Substitutions in a minibinder against TusC

The target is the sulfurtransferase complex subunit TusC from Gammaproteobacteria.

Target sequence: MRKKILLVSRHAPYGSSLAREAIDAALAAAIYDQDLSILFMDDGIFQLLKNQNAQEIQQKDIGSVLSALTYYDIEKIYLHKESLAQRQIALNELIIEDLYELNNTEVASLLNQQDQILSF

Starting binder sequence: SRIIVELLEEVIENPENVDEYIEILEEYGDYYEENPDSEEDLKLSNMFYAYSYIIFIIAKLAALLPEEEGKEFIRKKAKKLLKRAKRQ

In silico complex, binder last:
């Protein structure tokens, strides 16, 4: 039986390797056919900001990862709505394509459904 | 894209050369990123980078296995990607 795994990506693309580690873990889980979900929350939403000069290369990396995940039929990619609101970031500032927005209640439900949760 | 299909076929036939194909895919991504005529070219660049990154992770996982098992791992995962690429 496939494990339900949630990867929570909570860190900005600069200052640590955690954003990249989450990406690598997500692809490895997908390659091993796990039932993967990914949630961007807290400072992790900064990985999704539209092109800024200092962040241009990293945003291309996240766009490639999102596309790569869909090539492995991983479609459960979520964005925490309250994290955006708390940081005063509008949706039109993000490279949003097919991400599902979840409020606090929906995130709580998502967490309760997982066999394993890995936080980065 | 026909280019991605051909490169995946090369990965399957020559898994020992996987690093070369990762680099070639990345170079196509770079080309379309630097020379976009339209929004579609930027999407094409993203597609090349995505395949390059998937194959990089596959190769990284394969390196944890004995050589012949690693080659078979690369073949198996590249064949899955090839089937998807041909349907698109």
């Amino acid at each position: 039986m496939r494990k339900k795994i949630l990867l929570v990506s909570r860190h900005a693309p600069y200052g640590s390797s955690l954003a990249r580690e989450a990406i690598d873990a997500a692809l490895a889980a997908a390659i091993y056919d796990q039932d993967l979900s990914i949630l961007f929350m807290d400072d992790g939403i900064f990985q999704l900001l539209k092109n800024q000069n200092a962040q241009e290369i990293q945003q291309k990396d996240i766009g490639s990862v999102l596309s790569a995940l869909t090539y492995y039929d991983i479609e459960k990619i979520y964005l925490h709505k309250e994290s955006l609101a708390q940081r005063q970031i509008a949706l039109n500032e993000l490279i949003i394509e097919d991400l599902y927005e979840l409020n606090n209640t929906e995130v709580a439900s998502l967490l309760n459904q997982q066999d394993q949760i890995l936080s980065f | 894209s026909r280019i991605i299909v051909e490169l995946l076929e090369e990965v399957i036939e020559n898994p020992e050369n996987v690093d070369e194909y990762i680099e070639i895919l990345e170079e196509y991504g770079d080309y379309y990123e630097e020379n976009p005529d339209s929004e579609e070219d930027l999407k094409l660049s993203n597609m090349f980078y995505a395949y390059s990154y998937i194959i990089f992770i596959i190769a990284k996982l394969a390196a944890l296995l004995p050589e012949e098992e690693g080659k078979e791992f690369i073949r198996k995962k590249a064949k899955k990607l090839l089937k998807r690429a041909k349907r698109q």

Every structure and outcome here is a computed prediction, not a laboratory measurement.

In the starting binder, the initial reference, Leu61 rests against target Ala28, Ile31 and Tyr32, while Arg84 touches target Tyr71 and forms a salt bridge with Asp73. How do Leu61Asp and Arg84Phe affect affinity? Predicted affinity drops sharply, and no reliable binding pose emerges. Burying a charge and removing a salt bridge could each contribute.

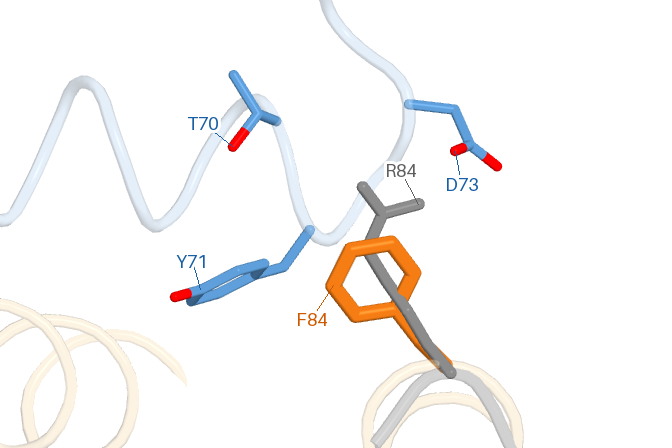
Arg84Phe overlaid on the reference pose near target Thr70, Tyr71 and Asp73, with the old side chain gray, the new orange and target residues blue. Here and below, any dashes link polar atoms that lie close in one sampled model; the text goes by what most predictions agree on, which may be fewer bonds.

Binder Ile54 sits against target Ala68, Tyr71 and Tyr72. What is Ile54Leu likely to do to binding? Likely nothing, so the reference stands. Leucine keeps Ala68 and Tyr72, and binder Gln88 picks up Tyr71, suggesting that a similar hydrophobic side chain is tolerated.

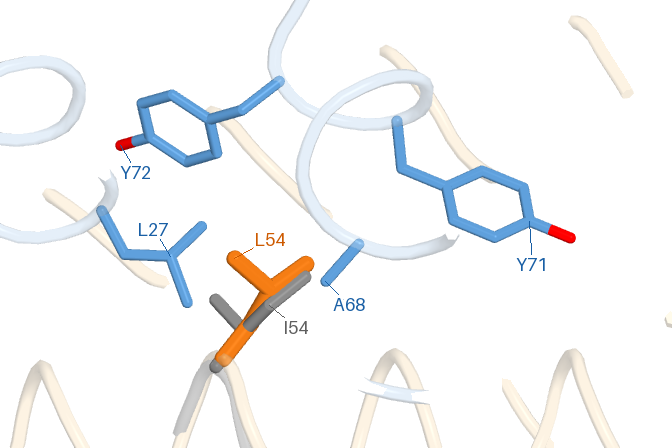
Ile54Leu among target Leu27, Ala68, Tyr71 and Tyr72.

Binder Tyr53 hydrogen-bonds to target Asp24 and touches Leu27 and Val65. Does Tyr53Phe, together with Ile54Leu, strengthen the binder's hold? No, predicted binding weakens. Phe53 shifts to target Asp61 and Ser64, while Leu54 keeps isoleucine's partners. Since Ile54Leu alone is neutral, the missing tyrosine hydroxyl is the likelier cause.

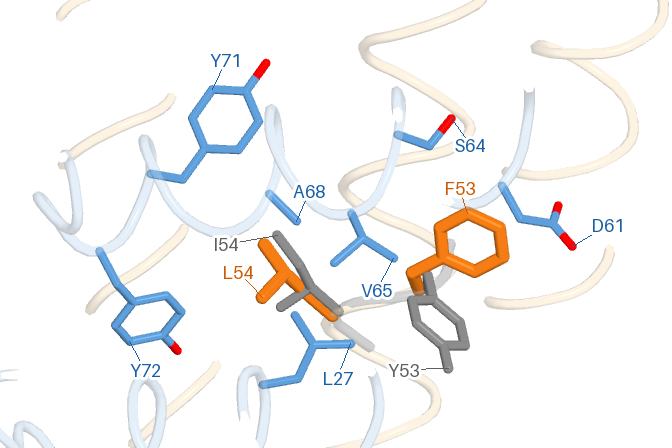
Tyr53Phe and Ile54Leu with target Asp61, Ser64, Ala68, Tyr71 and Tyr72.

Binder Tyr51 lies against target Tyr71. What effect does Tyr51Glu have on affinity? Computed affinity decreases. Glutamate only grazes Tyr71, and other contacts disappear, including binder Ala50 with that ring and binder Asn46 with target Ser67. A carboxylate probably makes a poor replacement for aromatic packing.

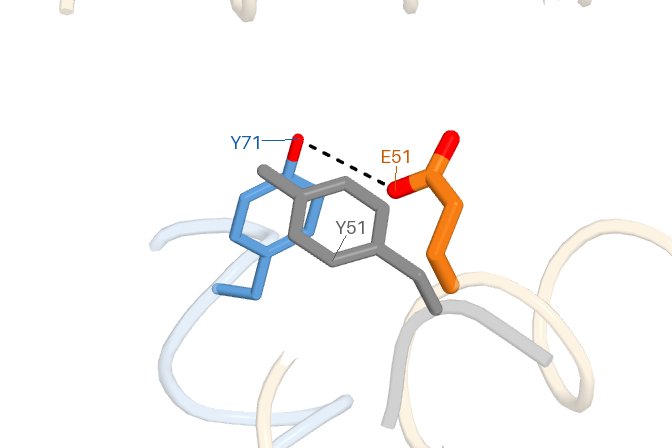
Tyr51Glu beside target Tyr71.

Binder Leu61 meets target Ala28, Ile31 and Tyr32, and binder Arg84 meets Tyr71 and Asp73. What are Leu61Tyr and Arg84Lys likely to do to binding? They are predicted to diminish it. Tyr61 loses Ile31, and Lys84 keeps the salt bridge but loses Tyr71, which binder Gln88 now touches. Either loss of packing could be responsible.

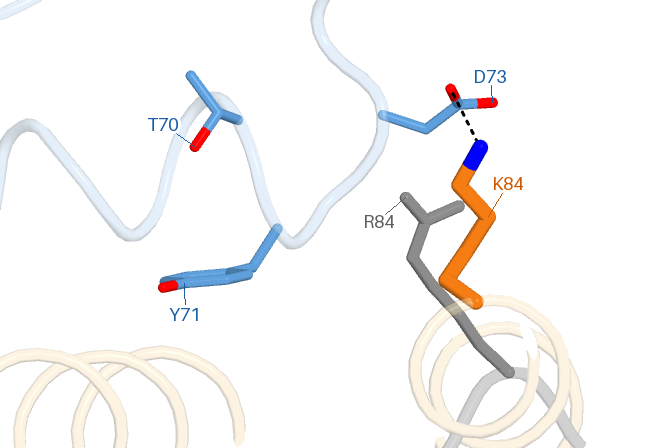
Arg84Lys near target Thr70, Tyr71 and Asp73.

Binder Tyr49 just brushes target Ser64, while Tyr53 bonds to target Asp24. Do Tyr49Ala and Tyr53Phe tighten the hold? No, modelled binding becomes far weaker, with no dependable pose. Losing the Asp24 bond may be compounded by removing the ring at 49, though this trial cannot separate them.

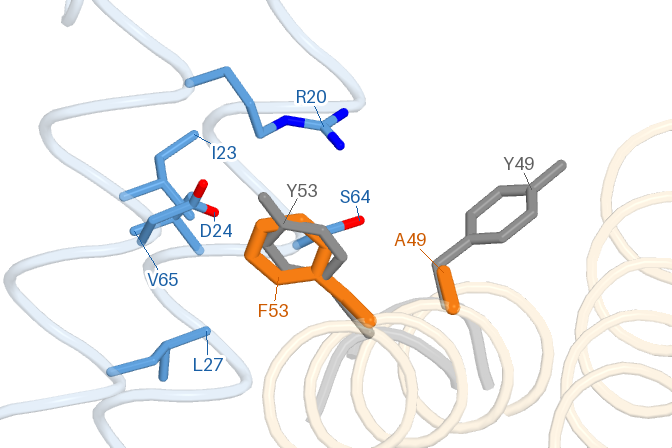
Tyr49Ala and Tyr53Phe with target Asp24, Leu27, Ser64 and Val65.

Binder Lys80 forms a salt bridge with target Asp33. How does Lys80Arg affect affinity? There is no discernible predicted effect, and the substitution is not kept. Arginine makes the same bridge, so either positive side chain seems to serve.

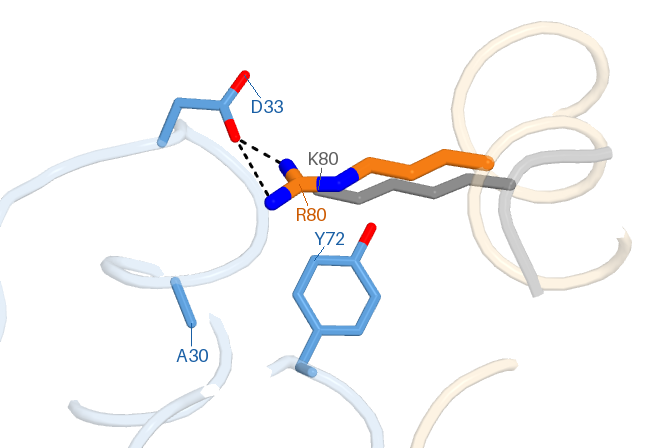
Lys80Arg near target Ala30, Asp33 and Tyr72.

Binder Ala50 nestles against target Ser67, Ala68 and Tyr71, a helical turn from Tyr53 and its bond to target Asp24. What are Ala50Trp and Tyr53Asn likely to do to binding? They are expected to diminish it greatly, and no convincing complex forms. Tryptophan may crowd a tight space, while asparagine may lack tyrosine's reach.

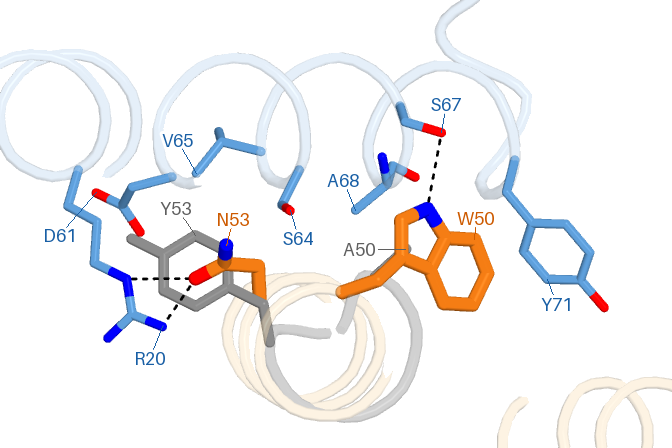
Ala50Trp and Tyr53Asn with target Val65, Ser67, Ala68 and Tyr71.

Binder Glu33 forms a salt bridge with target Lys60, and binder Leu81 leans on target Tyr72. Do Glu33Ala and Leu81His strengthen binding? No, predicted binding is much weaker, and the pose is uncertain. A polar ring may fit badly beside Tyr72, although the lost bridge could also contribute.

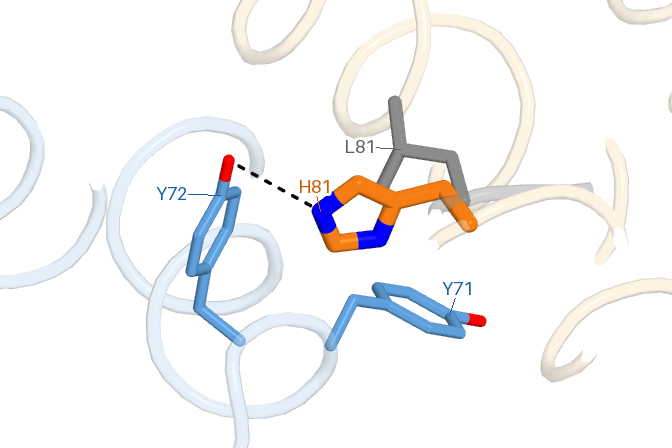
Leu81His beside target Tyr71 and Tyr72.

Binder Glu33 pairs with target Lys60, and binder Ile57 contacts target Asp24, Leu27 and Ile31. What effect do Glu33Leu and Ile57Met have on affinity? Predicted affinity increases, and this variant becomes the reference. Leu33 only brushes the target's own Ile57, and Met57 lightly touches target Asp24, Leu27, Ala28 and Ile31. These contacts do not explain the gain, and neither substitution can be credited alone, but the Lys60 bridge appears dispensable.

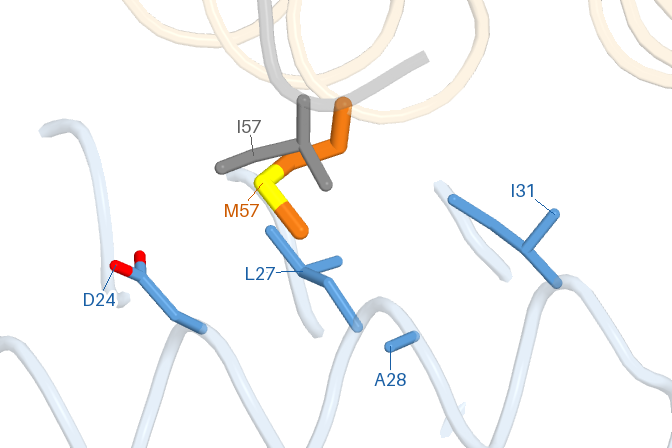
Ile57Met among target Asp24, Leu27, Ala28 and Ile31.

In the new reference, binder Tyr49 rests on target Ser64. Binder Lys77 lies against target Ile31, hydrogen-bonds to its backbone and pairs with Asp33. What are Tyr49Leu and Lys77Phe likely to do to binding? A large loss is predicted, with no trustworthy pose. Phenylalanine can make neither of lysine's polar interactions, a plausible cause, though Tyr49Leu may share the blame.

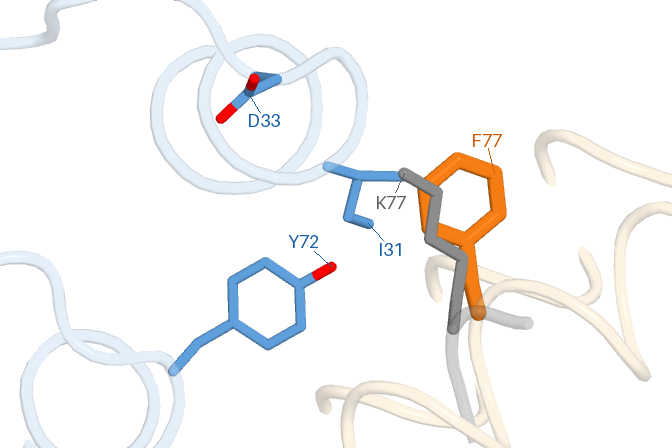
Lys77Phe near target Ile31, Asp33 and Tyr72.

Binder Asn46 touches target Ser64 and hydrogen-bonds to its backbone and to Ser67. Does Asn46Leu improve the binder's grip? No, computed binding is far weaker, and the binder finds no reliable placement. Leucine is similar in size but lacks the amide, which suggests that these hydrogen bonds anchor the interface.

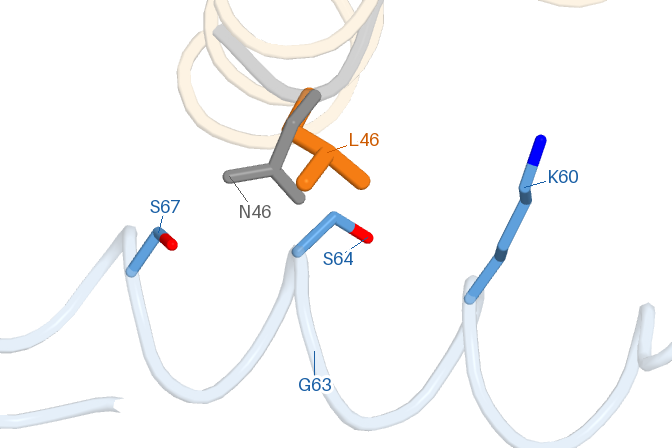
Asn46Leu overlaid on the reference pose near target Lys60, Gly63, Ser64 and Ser67.

Binder Lys77 engages target Ile31 and Asp33. How does Lys77Leu alone affect affinity? Predicted affinity falls steeply. Leucine merely skims target Ile31 and Tyr72, without the backbone hydrogen bond or salt bridge. As with phenylalanine, hydrophobic bulk apparently cannot replace lysine's charged tip.

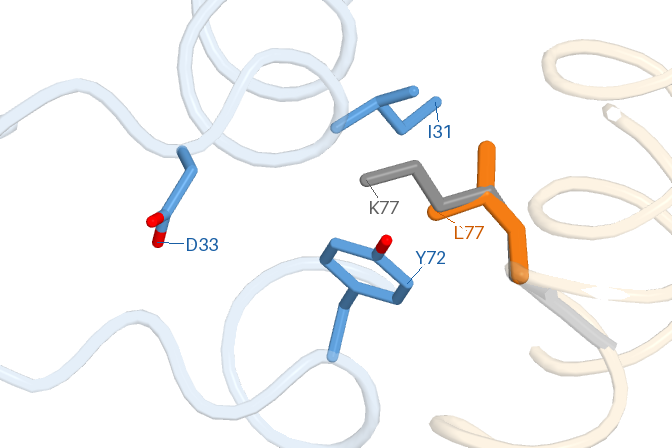
Lys77Leu near target Ile31, Asp33 and Tyr72.

Binder Leu81 presses against target Tyr72. What is Leu81Ala likely to do to binding? It is predicted to enhance it, and joins Glu33Leu and Ile57Met in the reference. Alanine still touches Tyr72, which gains a backbone hydrogen bond from binder Lys77 and contact with Lys80, while binder Arg87 bridges to target Asp73. Binder Tyr53 loses target Arg20, and Arg84 loses its packing against Asp73. A small side chain may let the helix settle closer, consistent with the poor showing of the histidine variant.

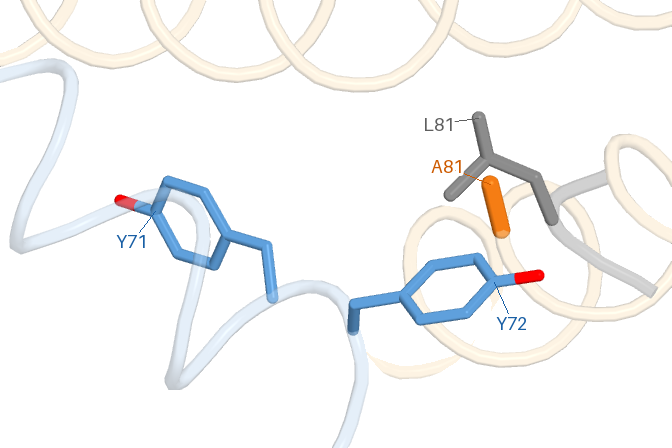
Leu81Ala beside target Tyr71 and Tyr72.

Binder Phe73 covers target Ile31 and Tyr32. Does Phe73Asp strengthen the hold? No, modelled binding gets weaker. Aspartate makes no lasting target contact, although binder Met57 gains contact with target Asp24. A negative charge is probably unwelcome beside this hydrophobic patch.

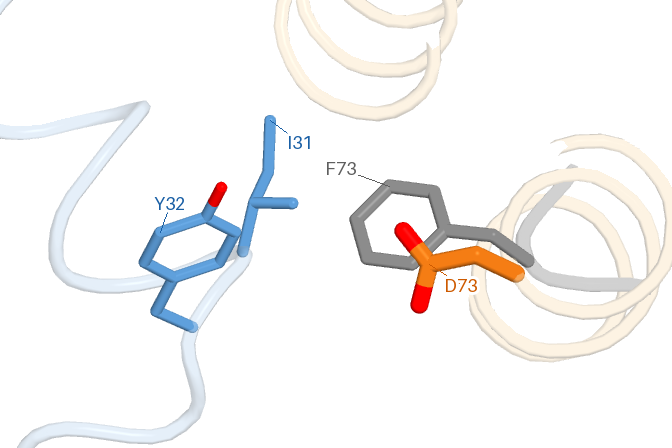
Phe73Asp beside target Ile31 and Tyr32.

Binder Tyr53 bonds to target Asp24 and touches Leu27, Val65 and Ala68, while binder Leu61 meets target Ala28, Ile31 and Tyr32. What effect do Tyr53Met and Leu61Phe have on affinity? Computed affinity decreases. Met53 reaches only target Ser64 and Val65, and Phe61 misses Ile31, as tyrosine does there. Other contacts come and go, but the lost Asp24 bond and an ill-fitting ring at 61 are both plausible causes.

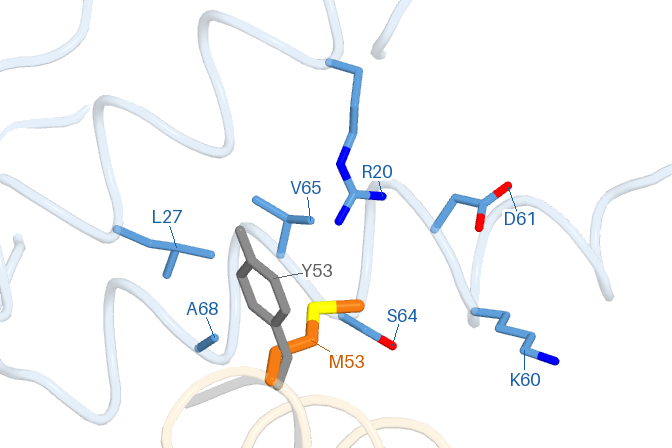
Tyr53Met with target Leu27, Ser64, Val65 and Ala68.

The reference still has Phe73 against target Ile31 and Tyr32. What is Phe73Leu likely to do to binding? Essentially no change is predicted, and phenylalanine stays. Leucine makes no persistent target contact, while binder Met57 and Arg84 gain contacts with target Asp24 and Thr70, respectively. Aspartate's penalty therefore seems to reflect its polarity more than the missing ring.

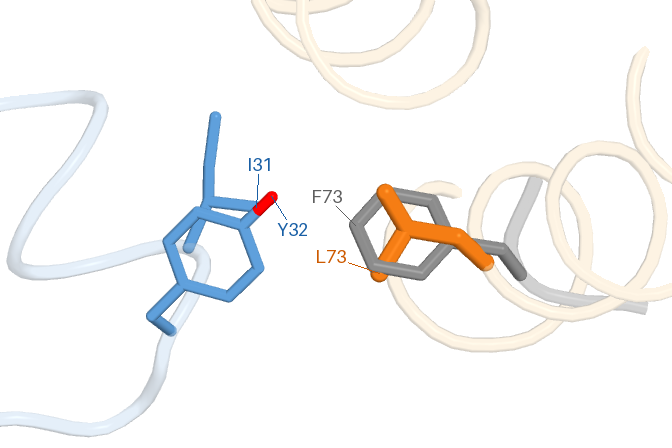
Phe73Leu beside target Ile31 and Tyr32.

Binder Leu33 grazes target Ile57 and Lys60, and binder Lys80 now lies on target Tyr72. Do Leu33Pro and Lys80Gln strengthen binding? No, predicted binding weakens greatly. Pro33 has no stable target contact, Gln80 only brushes target Asp33, and binder Lys77 and Ala81 lose Tyr72, though Arg84 gains it. Proline may distort its helix, and glutamine may loosen the arrangement around Tyr72.

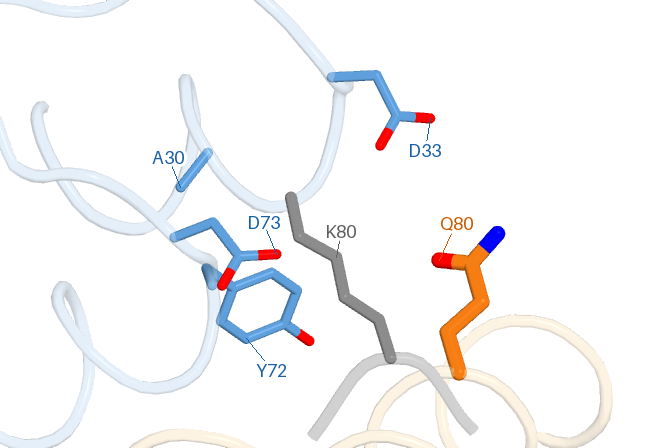
Lys80Gln near target Ala30, Asp33, Tyr72 and Asp73.

Binder Ala50 fits against target Ser67, Ala68 and Tyr71, and Tyr53 still bonds to target Asp24. How do Ala50Met and Tyr53Phe affect affinity? Predicted affinity decreases sharply, leaving no credible pose. Crowding at 50 may add to the loss of the hydroxyl, but their shares are unresolved.

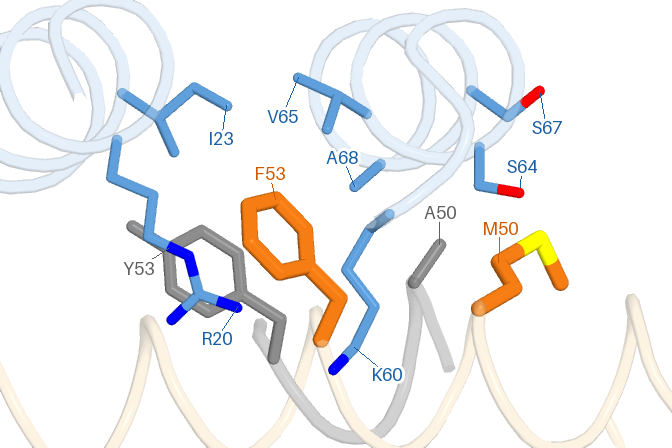
Ala50Met and Tyr53Phe with target Ser64, Val65, Ser67 and Ala68.

The best design overall carries Glu33Leu, Ile57Met and Leu81Ala, and is predicted to bind far better than the starting binder.

Final binder sequence: SRIIVELLEEVIENPENVDEYIEILEEYGDYYLENPDSEEDLKLSNMFYAYSYIIFMIAKLAALLPEEEGKEFIRKKAKKALKRAKRQ

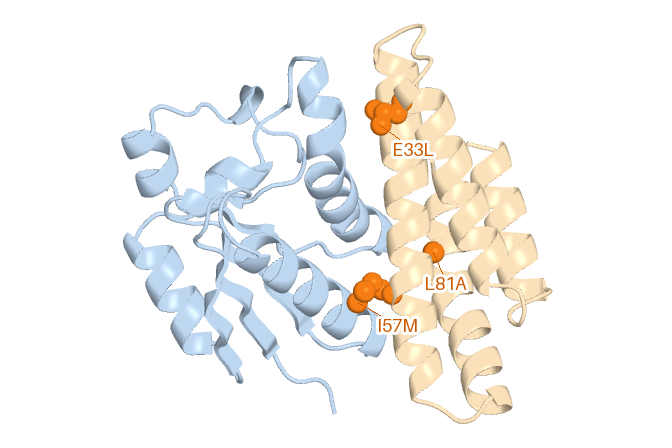
The final complex, with the target pale blue, the binder pale orange and side chains that differ from the start as orange spheres.

Against TusC, the predictions favor hydrophobic packing from the binder's third and fourth helices, held in place by polar anchors. The clearest anchors are the amide of Asn46 at target Ser64 and Ser67, and the charged Lys77 at the backbone of target Ile31. Tyr53, bonded to target Asp24, appears to be another, although it is only ever replaced alongside a second residue.

Around target Tyr71 and Tyr72, the predictions favor binder tyrosine at 51, isoleucine or leucine at 54, and alanine at 50 and 81, with Lys80 alongside and arginines at 84 and 87 facing target Asp73. The patch at target Ala28, Ile31 and Tyr32 suits leucine at binder position 61, with phenylalanine or leucine at 73. Binder Leu33 and Met57 are favored as a pair.

The predictions disfavor hydrophobic replacements at binder positions 46 and 77 and acidic ones at 51 and 73. With less certainty, because the evidence comes from paired substitutions, they also disfavor bulk at 50, aspartate or an aromatic ring at 61, histidine at 81 and proline at 33.